User: What is the target, and where does the binder sit on it?

Advisor: The target is a VapC family toxin from a Sphingomonas type II toxin-antitoxin system. The site is mostly helical, mixing hydrophobic side chains with charged and polar ones. All structures and outcomes here are computed predictions, untested by experiment.

User: The target sequence is: MIVVDASLAVKWFLTEPDSNLALDLLERAEPDLCGPHFLGQEVCRALVAAANARRVEAVTARSAIRVWLARIESGQMPLHPVDWRMVQRATNIAIDLGHPLADCIYLALAIELDCELATCDAKFQAKASAVYPRVRLLSDFN

The starting nanobody, numbered sequentially like the target, is: QVQLQESGGGLVQAGGSLRLSCAASGNIRDFKYAGWYRQAPGKEREFVAAIILDTAIAYADSVKGRFTISRDNAKNTVYLQMNSLKPEDTAVYYCASRFFQYWGQGTQVTVSS

Co-folded model of the target and the binder:
Amino acid sequence: MIVVDASLAVKWFLTEPDSNLALDLLERAEPDLCGPHFLGQEVCRALVAAANARRVEAVTARSAIRVWLARIESGQMPLHPVDWRMVQRATNIAIDLGHPLADCIYLALAIELDCELATCDAKFQAKASAVYPRVRLLSDFN
Amino acid sequence: QVQLQESGGGLVQAGGSLRLSCAASGNIRDFKYAGWYRQAPGKEREFVAAIILDTAIAYADSVKGRFTISRDNAKNTVYLQMNSLKPEDTAVYYCASRFFQYWGQGTQVTVSS
């Protein structure tokens, strides 16, 4: 199993730096990719933001969201509940690292599942690896 | 860089079937996310179907159960099998990759009543 964050998952739908690496990970590691339920909302938020900023056409964002939700509903993108205990762990990590809570929710789930966390954020990876060594950059999955 | 060529459109009676093809060439890595979109005169483009890799498939509600998207990786080709066609399916159908970043010239589908 590999937990992915929203910055990585958005690259499946939008053309961004390293989008090809994100698609390669999807092809090789499906069905082992997962995330917290929060990931579902975060990807949708990023796609809406891209449309509202006119970085993509509305039809592009709407079709990407449809595909994303279909993957979740079909079970091809397993999403896990995050309980109170994991939220408390995420808040403690976020305060200890001086880092936003949202990213630490992904880390708390990876710790709970005893699996890797894949991220595109090199600064977060460097900070988080002090707490949990199984945090890897997308670029390192080659 | 990916080049897309649609074919298989035409005139068909309501209730009939057509199979559209989309052949990809050039940078085919961009074709791993492929889809079909359509546009009727005076309307905005709308999503029809998408296939990511070999297994991630989605459809617009208006075509579910009637249309089937599929892929032949050996030929770098994506198909849209359209059954039980209705006059409201009349449109130019575009093959696209990467969420309509790259698209073909389109193929006309006309469904007569």
């Amino acid at each position: 199993m590999i937990v992915v964050d929203a910055s990585l998952a958005v690259k499946w739908f939008l053309t961004e730096p390293d989008s090809n690496l994100a698609l390669d990970l999807l092809e090789r590691a499906e069905p082992d990719l997962c995330g917290p339920h929060f990931l579902g909302q975060e990807v949708c938020r990023a796609l809406v933001a891209a449309a509202n900023a006119r970085r993509v056409e509305a039809v592009t964002a709407r079709s990407a969201i449809r595909v994303w939700l279909a993957r979740i509903e079909s079970g091809q993108m397993p999403l896990h509940p995050v309980d109170w205990r994991m939220v408390q762990r995420a808040t403690n990590i976020a305060i200890d690292l001086g880092h936003p809570l949202a990213d630490c929710i992904y880390l708390a789930l990876a710790i709970e599942l005893d699996c890797e966390l894949a991220t595109c954020d090199a600064k977060f990876q460097a900070k988080a690896s002090a707490v949990y060594p199984r945090v890897r950059l997308l670029s390192d999955f080659n | 860089q990916v080049q897309l060529q649609e074919s298989g459109g035409g005139l068909v009676q309501a209730g009939g079937s057509l199979r559209l093809s989309c052949a990809a060439s050039g940078n085919i890595r961009d074709f791993k996310y492929a889809g079909w979109y359509r546009q009727a005169p005076g309307k905005e483009r709308e999503f029809v179907a998408a296939i990511i890799l070999d297994t991630a498939i989605a459809y617009a509600d208006s075509v579910k159960g009637r249309f089937t998207i599929s892929r032949d990786n050996a030929k770098n080709t994506v198909y849209l099998q359209m059954n039980s066609l209705k006059p409201e399916d009349t449109a130019v159908y575009y093959c696209a990759s990467r969420f309509f970043q790259y698209w073909g010239q389109g193929t006309q589908v006309t469904v007569s009543s």

How does the I52L, A56T variant rank against this first reference?

Advisor: Above it in predicted binding, so it becomes the reference. In CDR2, Leu52 keeps isoleucine's contact with target Val67 and also reaches Leu26. Where alanine only rested on target Arg71, Thr56 adds packing against Val67 and Ala70 and hydrogen bonds to Arg71 and Gln76. Either substitution could be responsible.

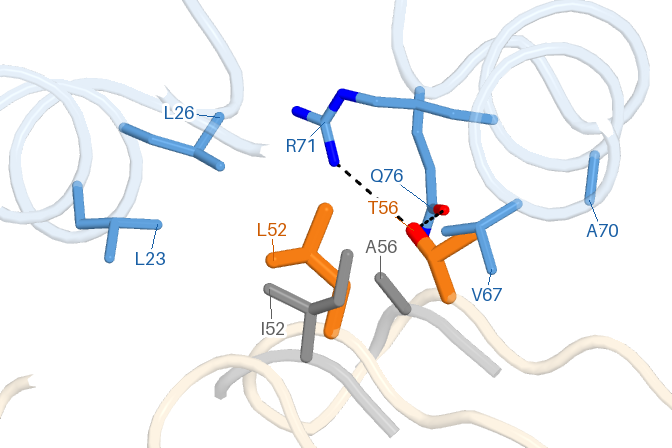
I52L and A56T near target Leu26, Val67 and Arg71, with old side chains gray, new ones orange and target residues blue. Dashes in these pictures mark polar contacts in a single prediction; the description keeps to bonds found in a majority of the models.

User: Would R29F with L52P make the complex more or less stable?

Advisor: Far less stable, by prediction, and the reference stays. No reliable pose emerges to explain why. Phenylalanine cannot keep the salt bridge to target Asp24, and proline may distort CDR2.

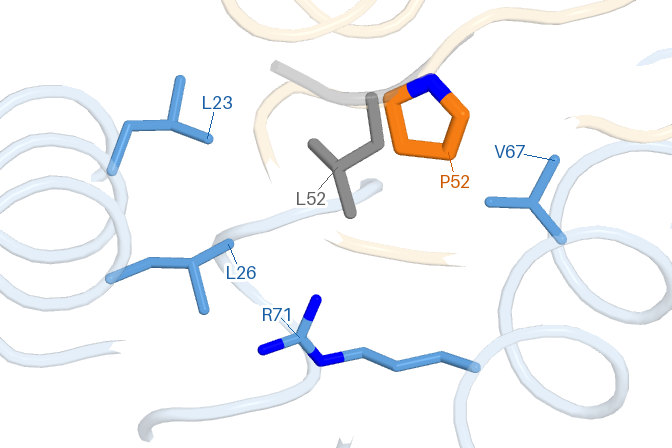
L52P laid onto the earlier pose, near target Leu26 and Val67.

User: What do R29Q and T56Y do to binding?

Advisor: Predicted binding is greatly reduced, so neither is kept. Gln29 gives up the salt bridge to target Asp24. Tyr56 hydrogen-bonds to target Glu30 but loses threonine's bonds to Arg71 and Gln76, and neighboring binder Thr55 loses its backbone bond to Gln76.

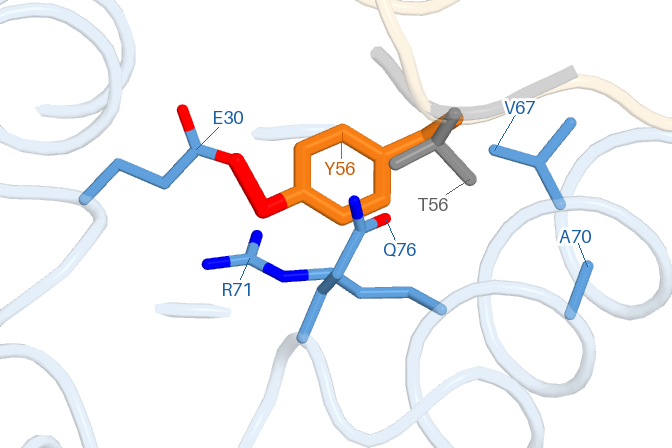
T56Y beside target Glu30, Arg71 and Gln76.

User: Does K32Y bind more or less avidly?

Advisor: More avidly in the prediction, and it is carried forward. In CDR1, Lys32 formed salt bridges with target Asp24 and Glu27. Tyrosine hydrogen-bonds to Glu27 and adds packing against Leu23, suggesting that covering this hydrophobic spot outweighs the charge pairing.

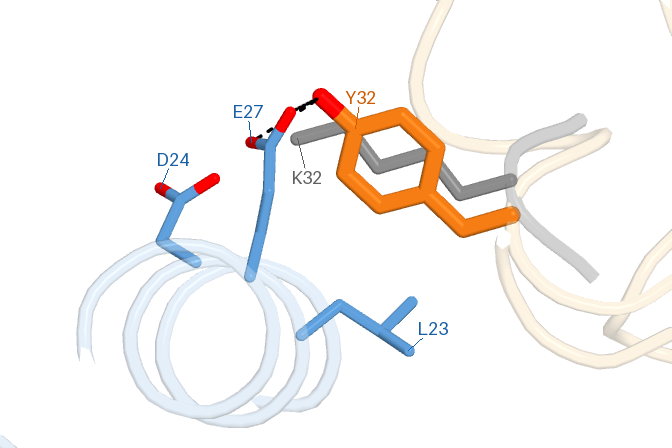
K32Y beside target Leu23, Asp24 and Glu27.

User: Where does the step with R29Y, F99A and Q101D rank?

Advisor: Above the reference, as modelled, and all three are kept. Tyr29 trades the salt bridge with target Asp24 for a hydrogen bond and adds Leu23 packing. In CDR3, Phe99 lay against target Thr15, whereas Ala99 meets Thr60 and bonds backbone to backbone with Phe13. Asp101, like glutamine before it, only grazes the target. Their individual shares are unknown.

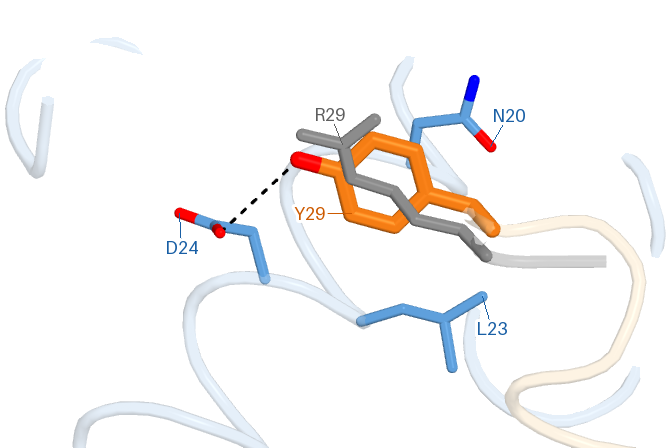
R29Y beside target Asn20, Leu23 and Asp24.

User: How stable is the complex with Y32I, Y33D and T56I?

Advisor: It is predicted to be much less stable, so the reference stands. The pose is too uncertain to read. The substitutions remove side chains that hydrogen-bonded to target Glu27, Ala64, Arg71 and Gln76, and Asp33 puts a charge where a ring met the target's hydrophobic Phe13 and Val67.

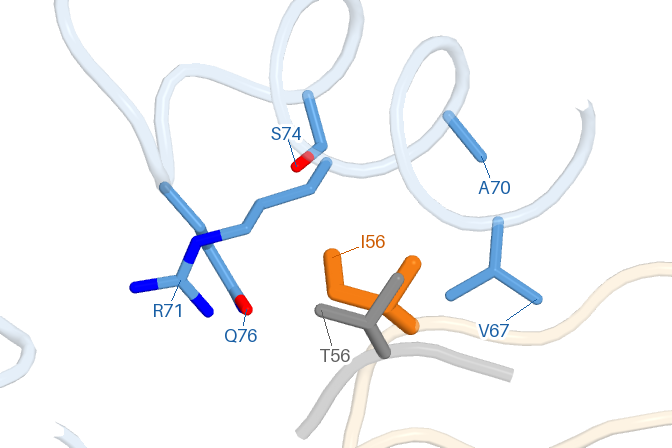
T56I near target Val67, Arg71 and Gln76.

User: Summarise the binding consequence of Y33F with F100G.

Advisor: Enhanced binding is predicted, making this the reference. Phe33 still lies against target Phe13, Ala64 and Val67, without tyrosine's bond to the Ala64 backbone. Gly100 removes a ring that hardly met the target. Binder Arg98 gains hydrogen bonds to target Thr15 and the Lys11 backbone, perhaps because CDR3 settles differently.

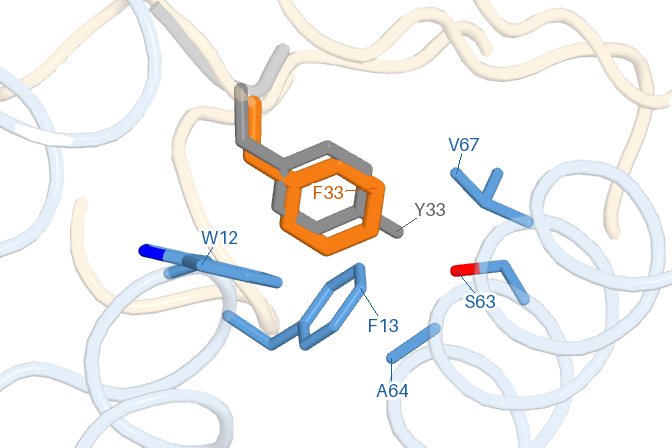
Y33F among target Phe13, Ala64 and Val67.

User: Is binding more or less avid with L53M and R98H?

Advisor: About equally avid, as computed, so the reference is unchanged. Met53 covers target Leu26 and Glu27 as leucine did. His98 exchanges arginine's hydrogen bonds to target Lys11, Thr15 and Asn20 for packing against Phe13, so those bonds appear replaceable.

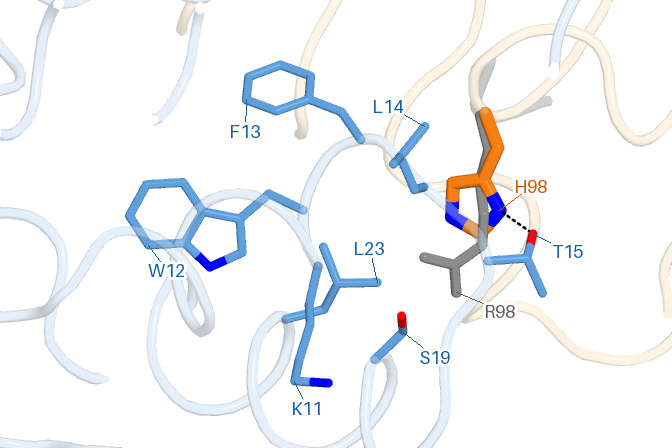
R98H near target Lys11, Phe13 and Thr15.

User: How should I57Y with A99T be ranked?

Advisor: Roughly level with the reference in predicted binding, and neither is adopted. Binder position 57 only brushes target Ala70 either way. Thr99 keeps alanine's contacts with target Val56 and Thr60, still bonds to the Phe13 backbone, and adds Leu14 without evident benefit.

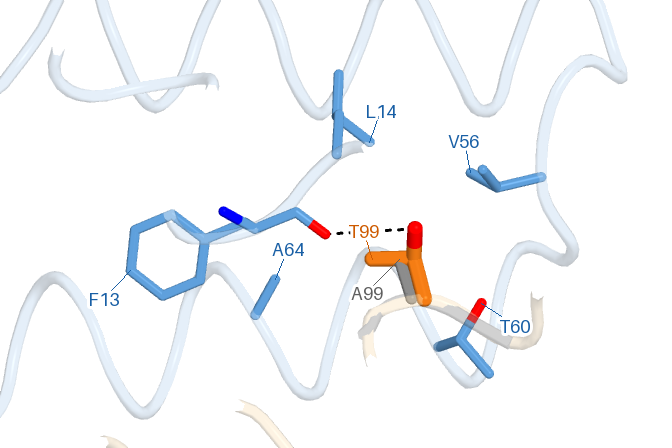
A99T among target Phe13, Leu14, Val56 and Thr60.

User: Would L52V and D101T raise or lower the complex's stability?

Advisor: They lower its predicted stability sharply and are dropped. Val52 retains target Val67 but no longer reaches Phe13 or Leu26, both touched by leucine in the reference. Thr101 preserves the hydrogen bond that Asp101 now makes to target Thr15, so the shorter side chain at 52 is the likelier cause.

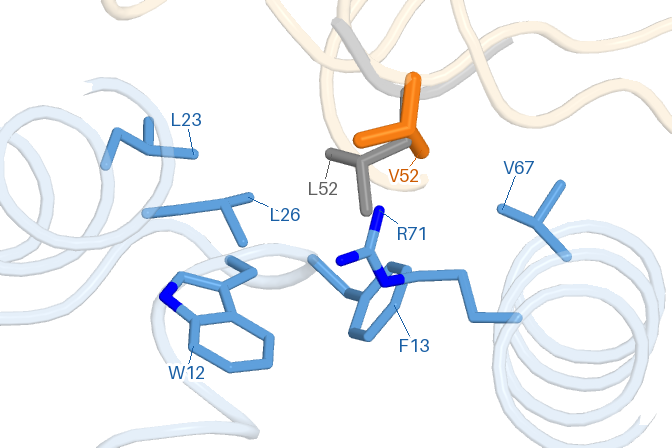
L52V near target Phe13, Leu26 and Val67.

User: What is the effect of R98M with D101N?

Advisor: Predicted binding is essentially unaltered, and the reference remains. Met98 replaces arginine's hydrogen bonds with hydrophobic contacts to target Phe13, Leu14 and Leu23, which may compensate. Asn101 keeps the bond to target Thr15 and adds one to its backbone.

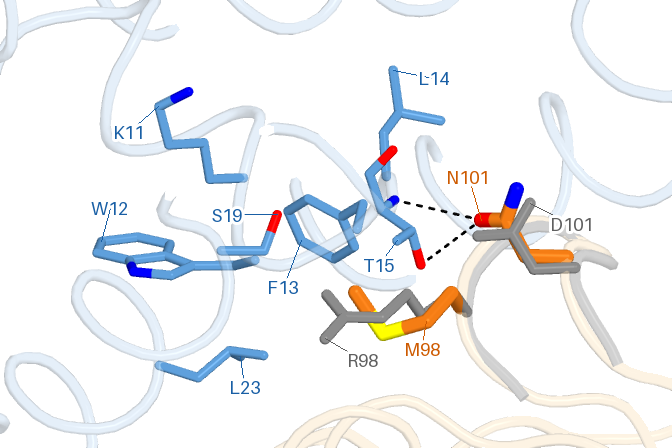
R98M and D101N near target Phe13, Leu14, Thr15 and Leu23.

User: Does L52R alone bind less or more avidly?

Advisor: Far less avidly, by prediction, so Leu52 stays. There is no dependable pose, but leucine sat among target Phe13, Leu26 and Val67, where a long, charged side chain probably fits poorly.

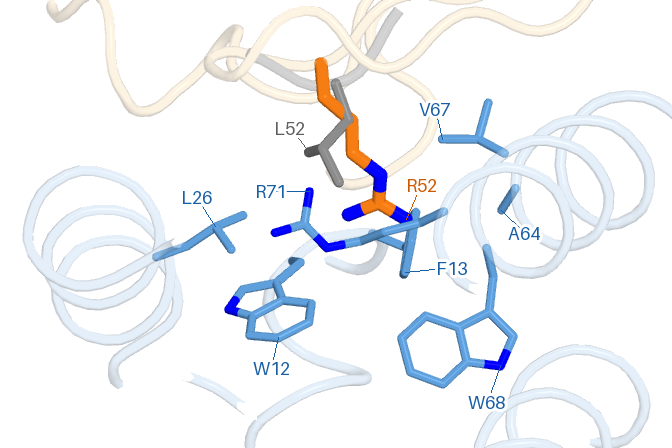
L52R laid onto the earlier pose, near target Phe13, Leu26, Val67 and Arg71.

User: Where do Y29L, A99H and D101F place the binder?

Advisor: Far below the reference in the prediction, and none is retained. Leu29 loses target Asn20 and the hydrogen bond to Asp24. His99 bonds to target Thr15, giving up alanine's backbone bonds to Phe13 and Thr60, while Phe101 leaves Thr15 for Arg55 and Val56. The bulkier pair may displace CDR3.

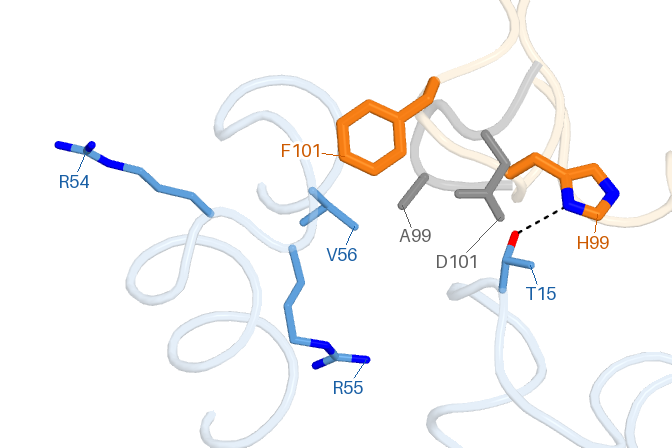
A99H and D101F near target Thr15, Arg55 and Val56, with the old binder laid onto the new pose.

User: With A50V, L53F and G100S, is the complex more or less stable?

Advisor: Less stable, as modelled, so the reference holds. Val50 packs against target Ser63 and Val67, where alanine had little contact, but Phe53 loses Leu26. Ser100 remains peripheral, while adjacent Ala99 loses its backbone bond to target Thr60. These losses may outweigh the new packing.

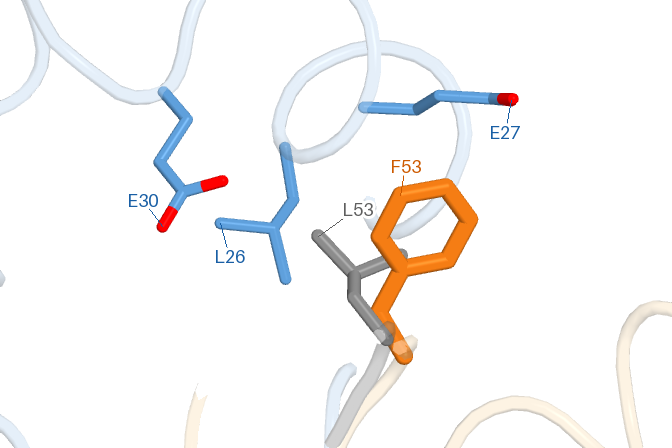
L53F beside target Leu26, Glu27 and Glu30.

User: How does binding respond to L52M and T56N?

Advisor: It is predicted to stay about the same, leaving the reference in place. Met52 keeps target Phe13 and Leu26 and swaps Val67 for Trp12. Asn56 keeps the bond to target Arg71 and trades the Gln76 bond for one to the Val67 backbone. Both broadly preserve the local chemistry.

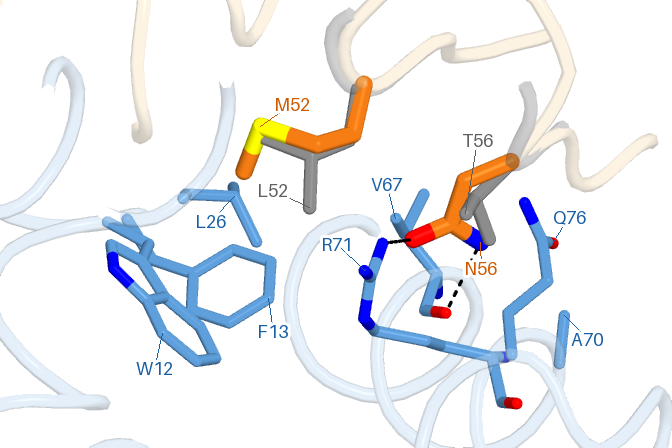
L52M and T56N near target Trp12, Phe13, Val67 and Arg71.

User: Is the Y29K, Y32F, T55H variant a more or less avid binder?

Advisor: Much less avid, as computed, and it is set aside. Lys29 forms a salt bridge with target Asp24 but leaves Asn20. Phe32 loses the bond to target Glu27 and shifts toward Trp12 and Leu26. His55 forfeits threonine's bonds to target Glu30 and Gln76, and binder Leu52 and Leu53 both lose hydrophobic contacts.

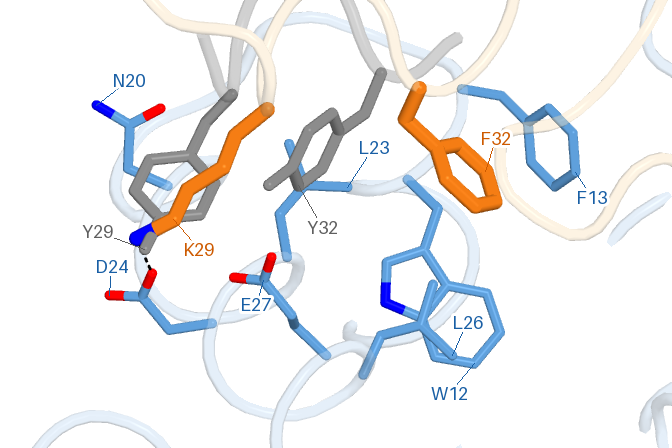
Y29K and Y32F near target Trp12, Leu23, Asp24 and Glu27.

User: How does Y29L with L52F rank?

Advisor: Below the reference in predicted binding, so neither is kept. Leu29 loses the bond to target Asp24. Phe52 adds target Trp12 and Arg71 to leucine's contacts, but binder Leu53, Thr55 and Ala58 each lose a contact, suggesting that the ring crowds CDR2.

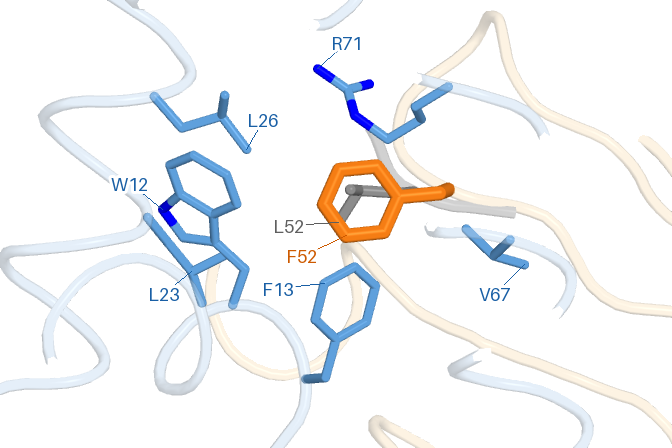
L52F among target Trp12, Phe13, Leu26, Val67 and Arg71.

User: Would Y29R, F33Y and G100Q make the complex more or less stable?

Advisor: Less stable, by prediction, and the reference stays. Arg29 regains the salt bridge to target Asp24 but loses Leu23. Tyr33 adds bonds to target Ser63 and the Ala64 backbone. Gln100, unlike glycine, rests against target Thr15, possibly displacing the bond that binder Arg98 loses there.

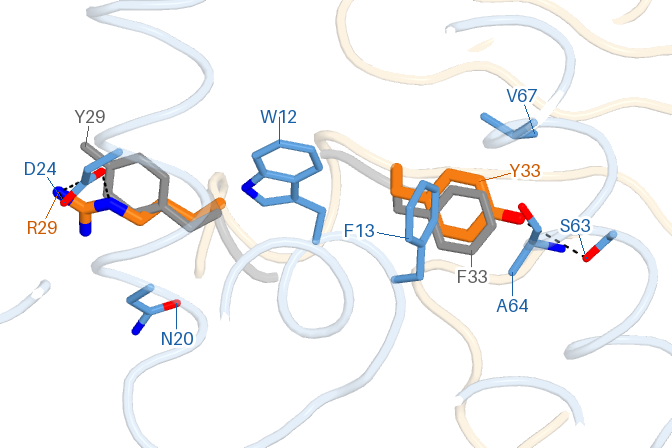
F33Y and Y29R near target Phe13, Asp24, Ser63 and Ala64.

User: Which design is best overall?

Advisor: The one carrying R29Y, K32Y, Y33F, I52L, A56T, F99A, F100G and Q101D. It is predicted to bind far better than the start, with a confidently modelled interface.

Its sequence is: QVQLQESGGGLVQAGGSLRLSCAASGNIYDFYFAGWYRQAPGKEREFVAAILLDTTIAYADSVKGRFTISRDNAKNTVYLQMNSLKPEDTAVYYCASRAGDYWGQGTQVTVSS

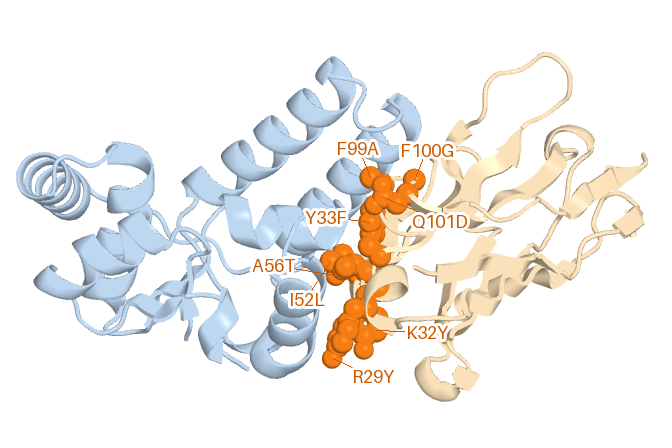
The whole final complex, with the target pale blue, the binder pale orange and side chains that differ from the start as orange spheres.

User: What does this target want from a binder?

Advisor: The predictions favor a hydrophobic center, with binder Phe33, Leu52 and Leu53 covering target Phe13, Leu26 and Val67. Methionine appears tolerated at 52 and 53. Arginine at 52 is disfavored, as are variants with proline, valine or phenylalanine there, though these carry other substitutions too.

Around that center, they favor neutral hydrogen-bonding side chains: binder Tyr29 and Tyr32 cover target Leu23 while bonding to Asp24 and Glu27, and binder Thr55 and Thr56 engage target Glu30, Arg71 and Gln76. The binder's framework Tyr37, Arg45 and Phe47, never varied, contact target Ser63, Glu57 and Arg66.

In CDR3, position 98 accepts several chemistries, while the predictions favor alanine or threonine at 99, glycine at 100 and a small polar residue at 101. They lean against added bulk that costs the loop its backbone bonds to target Phe13 and Thr60.